Interviewer: How does a binder cover exposed leucine and aromatic side chains while accommodating the charges around them?

Designer: That is the problem at this site, formed by helices and a loop of a Bowman-Birk serine protease inhibitor family domain protein from Panicoideae. All structures and binding effects here are computed, not measured.

Interviewer: The target sequence is: MPTPAPAPAADCSLNCSMQCGPQCEVNRTAGLAKCDTDYVPNWNGCYDSCTSCVCPHKSACANSGCVFGNCACDHTNASSCCQWCGQALLKTYFNCRNFEDRYVPYCINNCTNDSNKNCTPG

The starting 94-residue minibinder is: RPISDDEILRIFQRFFEQYRSQIERLIKLWRRANNKDDGDDILNFFESPDNVDLLQDIFMELFDGLGLSDEQIEFLKRLFLRRHRRMMREIRRR

A model of the two together, with the target as the first chain:
Amino acid sequence: MPTPAPAPAADCSLNCSMQCGPQCEVNRTAGLAKCDTDYVPNWNGCYDSCTSCVCPHKSACANSGCVFGNCACDHTNASSCCQWCGQALLKTYFNCRNFEDRYVPYCINNCTNDSNKNCTPG
Amino acid sequence: RPISDDEILRIFQRFFEQYRSQIERLIKLWRRANNKDDGDDILNFFESPDNVDLLQDIFMELFDGLGLSDEQIEFLKRLFLRRHRRMMREIRRR
Repeated sequence: MPTPAPAPAADCSLNCSMQCGPQCEVNRTAGLAKCDTDYVPNWNGCYDSCTSCVCPHKSACANSGCVFGNCACDHTNASSCCQWCGQALLKTYFNCRNFEDRYVPYCINNCTNDSNKNCTPG
Repeated sequence: RPISDDEILRIFQRFFEQYRSQIERLIKLWRRANNKDDGDDILNFFESPDNVDLLQDIFMELFDGLGLSDEQIEFLKRLFLRRHRRMMREIRRR
């Protein structure tokens, strides 16, 4: 018994599914790049906000030498803000990147559904 | 929804590969922001016990909603610590 030739819609749907993975990976990569570009402003915003609350004089904390990843600086309040913001930045950054990764199945499902609409006769 | 132990390990592997990429990206961002080609300060940061505990908590949130038993959660936590330590050793060797 010959196997019936695949319907054009079935062949089109398979081709669409093969393209959705790479296409959604491009979207994931772009979202991850945005997480990266937000990193420095996010940390700076946190540090500025924290030091504004705990440092009575702006210059005392501004010249501390604290940066993300190095909070062994000479000012106790600045060091505390640096450590706290470093931890907050970790959570924010990972949440950003994890959201992009968790969204991939939804991206593929939406892409496949949209592609199948283009593949049906008519 | 029940998940087999084999599937849980595959999910862990996928999540940890993504996590490693995230750590390596943060190291690059730190080095660029501080105008350094390399630097041990950021590696010490990721190895600090308080920060490792936080990273473990963040990583384990990826498994929320999978219906894992307490035993499975503790196993994954121990596995994370071993893999994180191995990862940091590998990064330092470069």

Swaps are always in the binder. Good or bad for binding: Leu54Tyr+Leu62Phe?

Designer: Very bad, by prediction. In helix 3, Leu54 rests against target Gln87 and Leu90, and Leu62 against target Asn98. With the aromatics the pose shifts: Tyr54 only grazes the target and Phe62 finds no lasting partner. The start remains the working design.

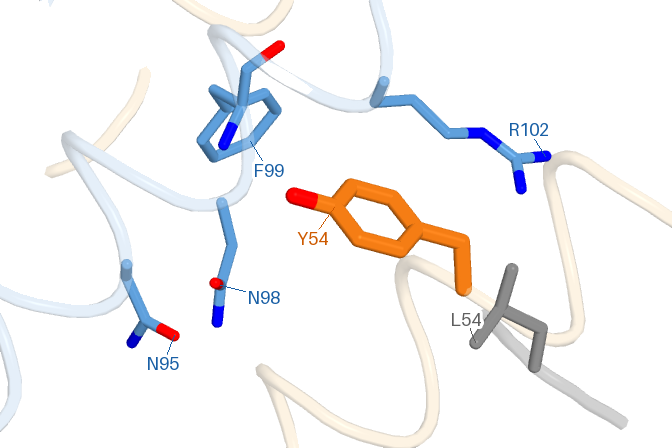
Leu54Tyr near target Asn95, Asn98, Phe99 and Arg102, with the old binder laid onto the new pose (old side chain gray, new orange, target blue). Each close-up shows one of several predicted models, with close polar atoms joined by dashes; the text goes by what most predictions agree on, which may be fewer bonds.

Interviewer: Does Arg25Gln+Ala33Leu+Ile42Leu compromise binding?

Designer: Yes, severely, in the prediction. Arg25 in helix 1 ordinarily forms a salt bridge with target Asp36, Ala33 brushes target Val40, and Ile42 in helix 2 meets target Phe68. The variant has no reliable placement, so contacts cannot assign blame.

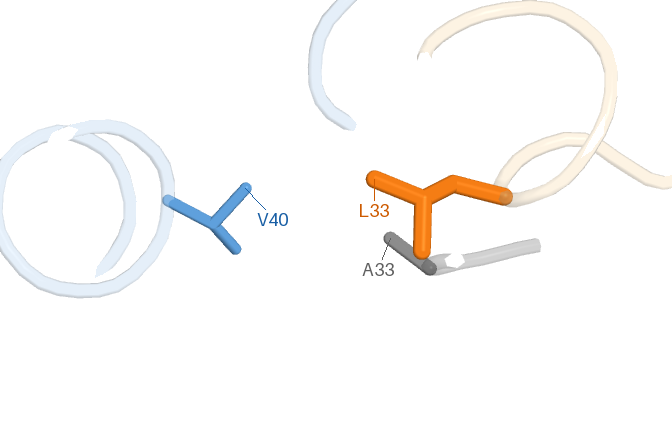
Ala33Leu beside target Val40.

Interviewer: Does Ala33Lys+Leu54Ile+Leu62Asn do anything to binding at all?

Designer: Yes, it strengthens predicted binding and becomes the working design. Lys33 lies against target Val40, which alanine hardly reaches. Ile54 keeps leucine's partners and adds target Lys91, while Asn62 trades packing on target Asn98 for a hydrogen bond to target Arg102. Any of these could contribute.

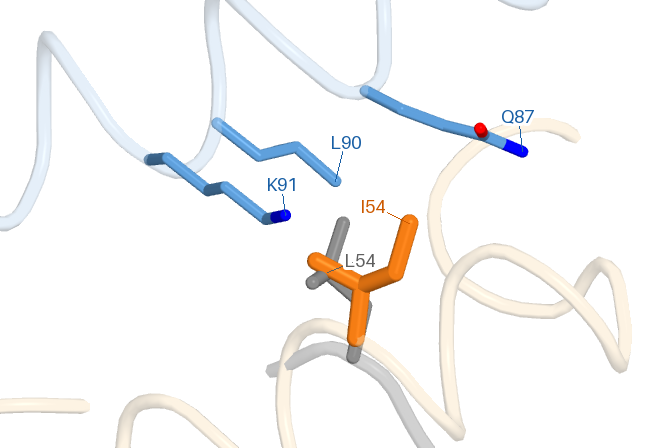
Leu54Ile with target Gln87, Leu90 and Lys91.

Interviewer: Would I regret ordering Ile23Ala+Ile42Met+Phe45Tyr?

Designer: Probably; modelled binding gets much worse. Ala23 keeps little of isoleucine's contact with target Phe94, and Met42 leaves target Phe68. Tyr45 hydrogen-bonds to the target backbone at Gly86 and Gln87 but gives up target Phe68 and Leu90, perhaps a poor exchange for nonpolar packing.

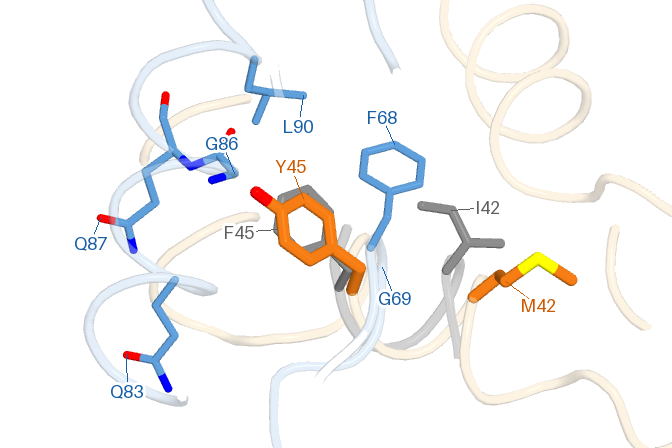
Phe45Tyr+Ile42Met near target Phe68, Gly69, Gly86, Gln87 and Leu90.

Interviewer: Is Tyr19Glu+Gln22Glu+Leu29Lys good or bad for binding?

Designer: Very bad, computationally, with no trustworthy pose. In the working design, Tyr19 and Gln22 cover target Phe94, and Leu29 touches target Asp36 and Tyr39. Charged groups are costly to strip of water and may suit those aromatic surfaces poorly.

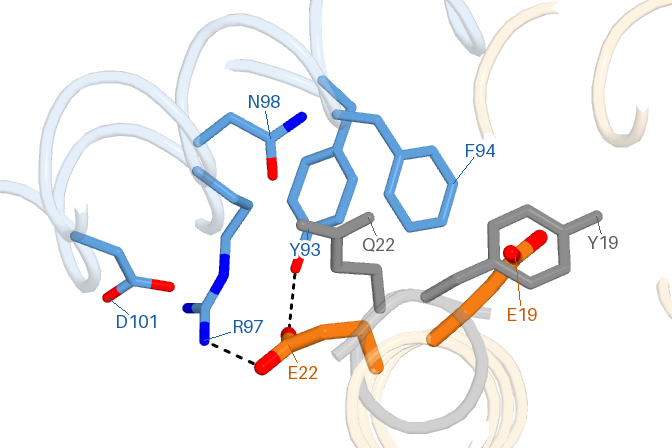
Gln22Glu+Tyr19Glu near target Phe94, Arg97 and Asn98.

Interviewer: Does Leu26Pro+Leu55Asn+Ile58Met compromise binding relative to the working design?

Designer: Yes, predicted binding falls sharply and the pose is uncertain. Leu26 normally nestles among target Tyr39, Phe68, Tyr93 and Phe94, while binder Leu55 and Ile58 cover target Leu90. Proline may distort helix 1, and asparagine puts a polar group in a greasy position.

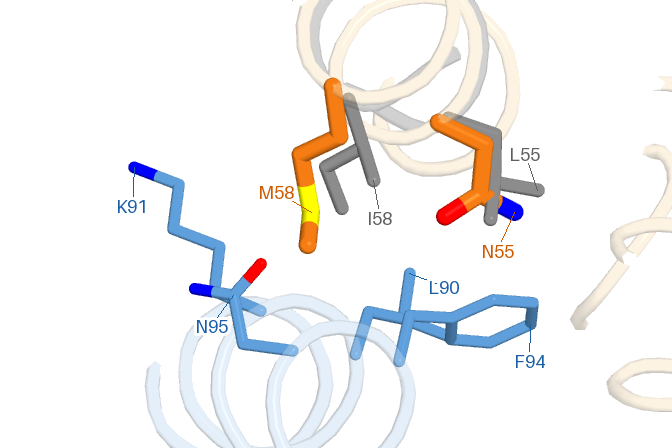
Ile58Met+Leu55Asn laid onto the earlier design's pose, near target Leu90, Lys91 and Phe94.

Interviewer: Does Leu29Met+Phe45Val+Leu55Ile do anything to binding?

Designer: Yes, it is expected to weaken it greatly. Met29 exchanges target Tyr39 for target Thr37, and Val45 lacks the ring's reach to target Gly69 and Gly86. Ile55 keeps leucine's partners, but binder Trp30 loses its hydrogen bond to the backbone of target Phe68.

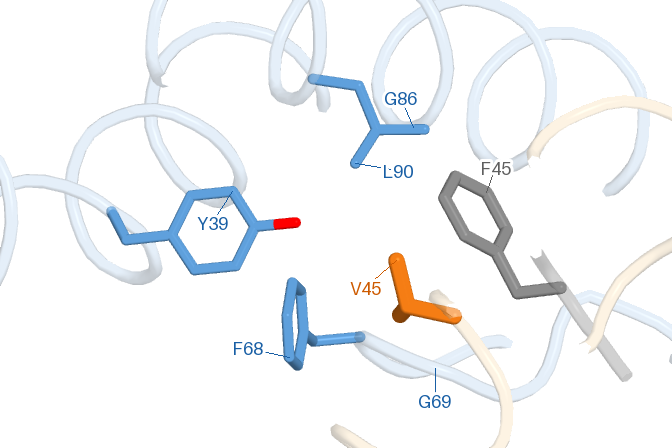
Phe45Val with target Phe68, Gly69, Gly86 and Leu90.

Interviewer: Is Arg25Ser+Leu26Val+Leu55Asp something I'd regret ordering?

Designer: Probably; computed binding is far worse, with no dependable pose. Serine and valine shorten side chains that reach target Asp36 and the aromatic cluster, respectively. Aspartate puts a charge where Leu55 covers target Leu90 and Phe94, which is plausibly costly.

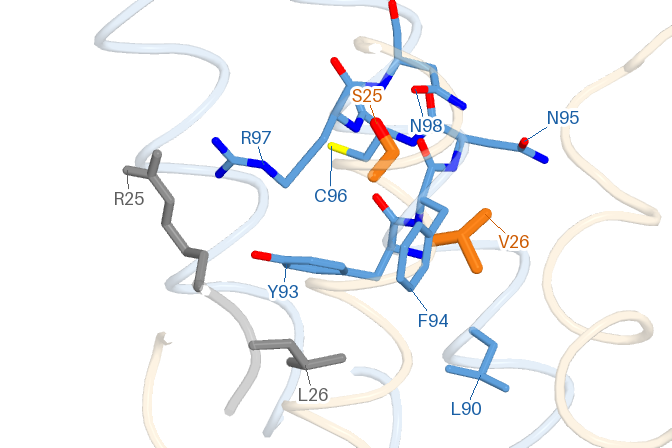
Leu26Val+Arg25Ser laid onto the earlier design's pose, near target Tyr93, Phe94 and Arg97.

Interviewer: Good or bad: Phe15Tyr+Ile42Ala+Phe46Tyr?

Designer: Bad for predicted binding. Tyr15 loses a faint contact with target Arg102, Ala42 falls short of target Phe68, and Tyr46 loosens the packing on target Leu90. Binder Leu26 and Phe45 also leave target Phe68. A new salt bridge from binder Glu61 to target Lys91 apparently cannot compensate.

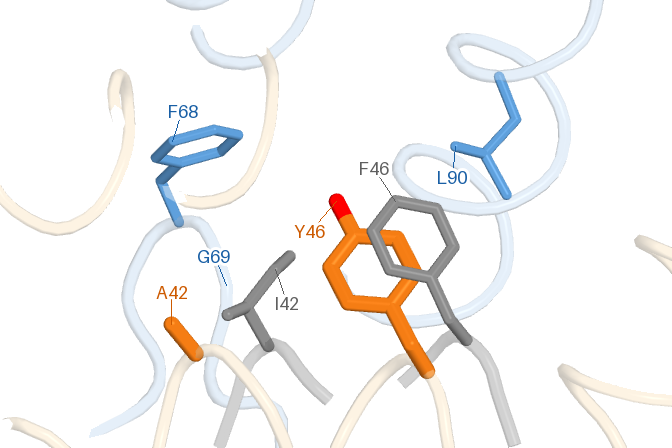
Ile42Ala+Phe46Tyr with target Phe68, Gly69 and Leu90.

Interviewer: Does Arg25Gln+Leu26Tyr compromise binding?

Designer: Yes, modelled binding is worse. Gln25 replaces arginine's packing on target Asp36 and Arg97 with a hydrogen bond to that aspartate. Tyr26 reaches target Pro41 but keeps only Tyr93 of the target's aromatic cluster, suggesting the ring fits poorly in leucine's space.

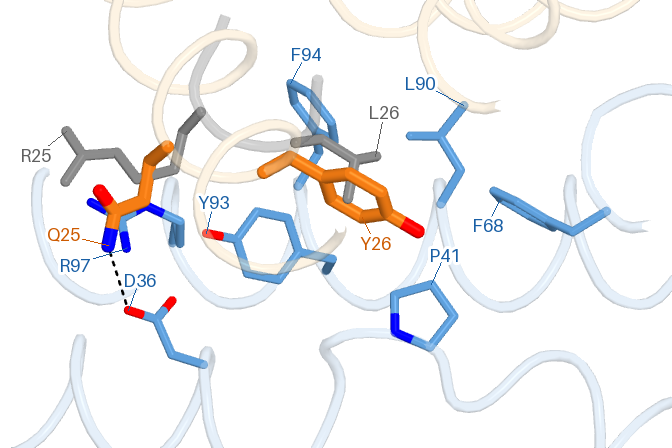
Leu26Tyr+Arg25Gln near target Asp36, Pro41, Tyr93 and Arg97.

Interviewer: Does Gln22Met+Leu55Val+Ile58Thr affect binding at all?

Designer: Yes, it greatly weakens it in the prediction. Met22 preserves glutamine's packing but not its hydrogen bond to target Asn98. The shorter Val55 only skims target Leu90 and Phe94, and Thr58 moves from that leucine to that phenylalanine. Thinner nonpolar coverage may be the cost.

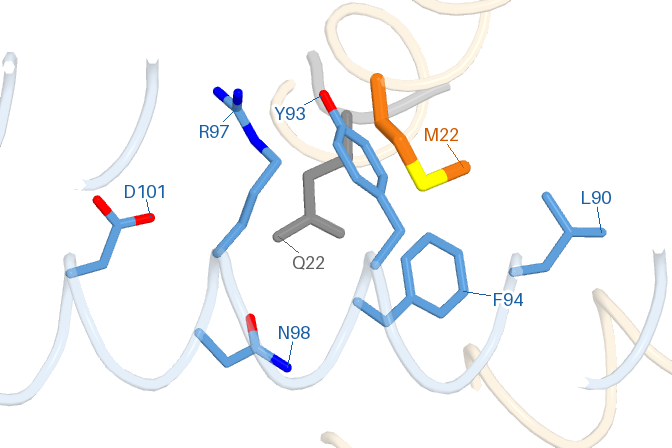
Gln22Met with target Phe94, Arg97 and Asn98.

Interviewer: Would I regret Leu26Ser+Asn62Gln, binding-wise?

Designer: Probably; expected binding drops steeply, and no credible pose emerges. Small, polar serine seems a poor substitute for Leu26 among the target's rings. Whether Gln62 could keep asparagine's hydrogen bond to target Arg102 is unclear.

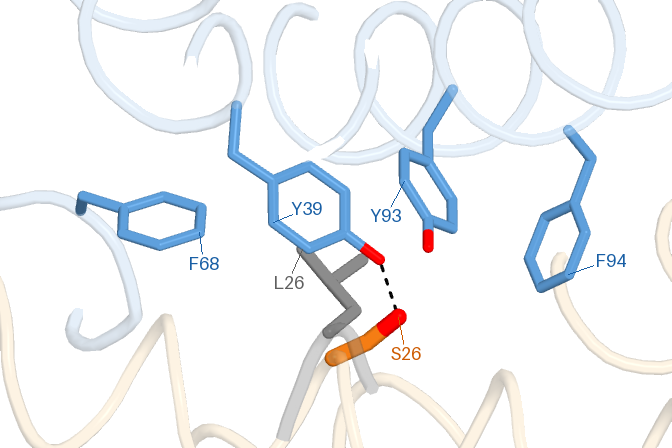
Leu26Ser with target Tyr39, Phe68, Tyr93 and Phe94.

Interviewer: Good or bad for binding: Leu29Glu+Lys33Ile+Ile54Leu?

Designer: Very bad, as modelled. Glu29 leaves target Asp36 and Tyr39 for target Thr37, possibly repelled by the aspartate. Ile33 still meets target Val40, but restoring Leu54 drops target Lys91. Binder Leu26 also loses target Phe68.

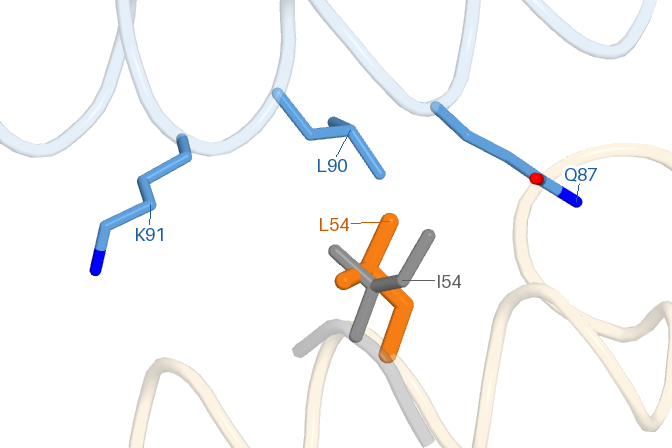
Ile54Leu beside target Gln87, Leu90 and Lys91.

Interviewer: Does Gln22Ser+Ile23Val compromise binding?

Designer: No, it's a predicted improvement, and becomes the working design. Both smaller residues still touch target Phe94. Ser22 hydrogen-bonds to target Arg97, whereas glutamine bonds to target Asn98, and binder Gln18 gains target Asp101. Helix 1 may settle more comfortably, though neither swap is tested alone.

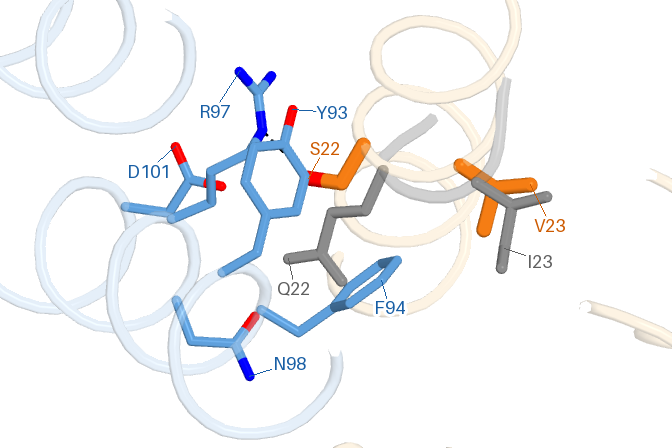
Gln22Ser+Ile23Val near target Phe94, Arg97, Asn98 and Asp101.

Interviewer: Does Phe45Leu+Ile54Gln+Asn62Asp do anything to binding?

Designer: Not really; it's about neutral by prediction, so the working design stays. Leu45 keeps target Phe68 and Leu90 but loses the glycines. Gln54 trades packing for a hydrogen bond to the backbone of target Gln87. Asp62 turns what is now a marginal contact with target Arg102 into a salt bridge, perhaps offsetting the losses.

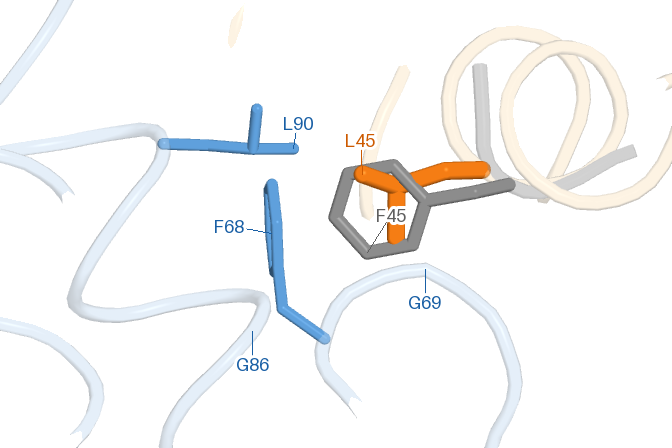
Phe45Leu with target Phe68, Gly69, Gly86 and Leu90.

Interviewer: Would I regret ordering Ile54Val+Glu61Val?

Designer: Not really; computed binding is essentially unchanged, and neither swap is kept. Val54 holds isoleucine's contacts with target Gln87, Leu90 and Lys91. Binder Glu61 hardly reaches the target, so valine's lack of contact probably costs little.

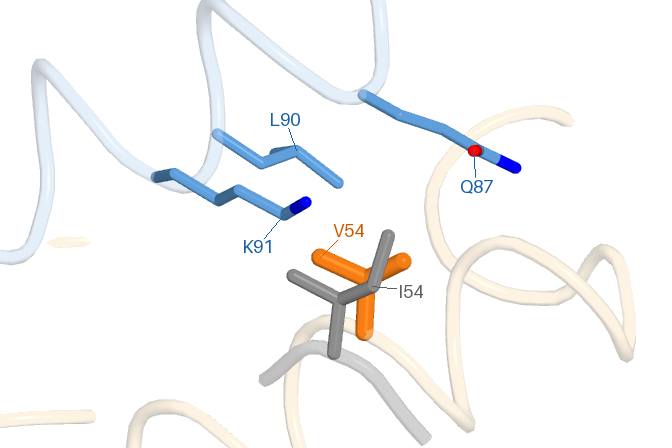
Ile54Val beside target Gln87, Leu90 and Lys91.

Interviewer: Good or bad: Ser22Gly+Arg25Phe+Leu29Val?

Designer: Bad, in the prediction. Gly22 loses serine's hydrogen bond to target Arg97, Phe25 touches target Asp36 without arginine's salt bridge, and Val29 withdraws from target Asp36 and Tyr39. Glycine may also loosen the helix.

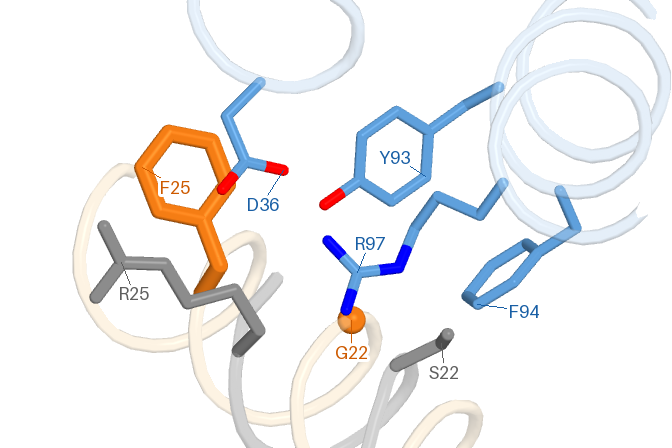
Arg25Phe+Ser22Gly near target Asp36, Tyr93, Phe94 and Arg97.

Interviewer: Does Val23Phe+Asp41Arg+Ile42Leu compromise binding?

Designer: Yes, it is predicted to. Phe23 meets target Phe94 as valine does, but Arg41 lacks aspartate's hydrogen bond to target Asn70, and Leu42 slips off target Phe68. A looser hold on that loop may explain it.

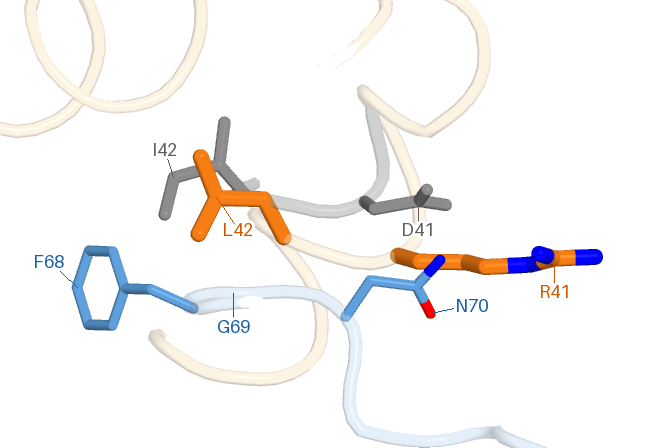
Asp41Arg+Ile42Leu with target Phe68, Gly69 and Asn70.

Interviewer: Does Tyr19Met+Asn51Ile change binding at all?

Designer: Yes, it weakens modelled binding. Met19 still touches target Phe94, though without a ring. Ile51 lies against target Gln87 and Leu90, but its side chain cannot make asparagine's hydrogen bond to the glutamine. Either loss could matter.

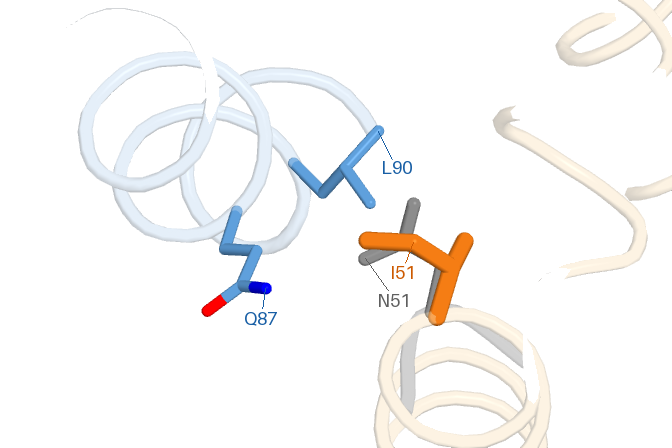
Asn51Ile beside target Gln87 and Leu90.

Interviewer: Which design comes out best?

Designer: The one carrying Gln22Ser+Ile23Val+Ala33Lys+Leu54Ile+Leu62Asn, predicted to bind far better than the start, with a confidently modelled interface. Its sequence is: RPISDDEILRIFQRFFEQYRSSVERLIKLWRRKNNKDDGDDILNFFESPDNVDILQDIFMENFDGLGLSDEQIEFLKRLFLRRHRRMMREIRRR

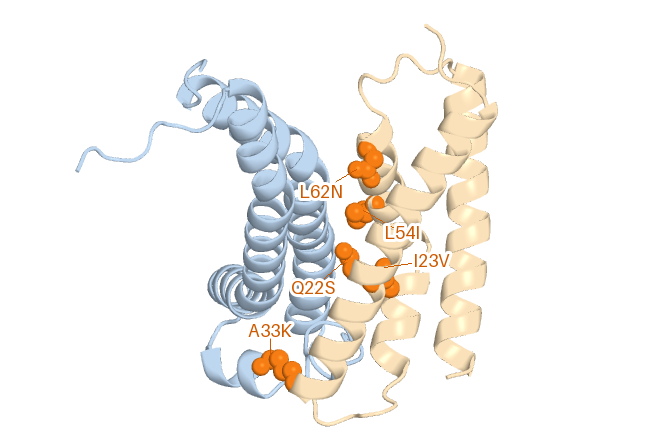
The final complex, target pale blue and binder pale orange, with side chains that differ from the start as orange spheres.

Interviewer: So what does this target want from a binder?

Designer: The predictions favor a closely fitted nonpolar center. That means binder Leu26 and Leu29 against target Tyr39, binder Trp30 and Ile42 on target Phe68, and a large hydrophobe at binder position 45 spanning target Phe68 and Leu90. Binder Tyr19, Val23, Phe46, Leu55 and Ile58 surround target Phe94, while isoleucine or valine at binder position 54 reaches target Lys91.

Around that center they favor polar partners: binder Ser22 for target Arg97, Arg25 for target Asp36, Asp41 for target Asn70, and Asn51 for target Gln87. The long binder Lys33 extends the packing to target Val40.

They disfavor charges at binder positions 29 and 55, shrinking Leu55, and replacing Leu26 or Ile42, even with other hydrophobes. Because the swaps come in groups, these preferences are inferred from combinations.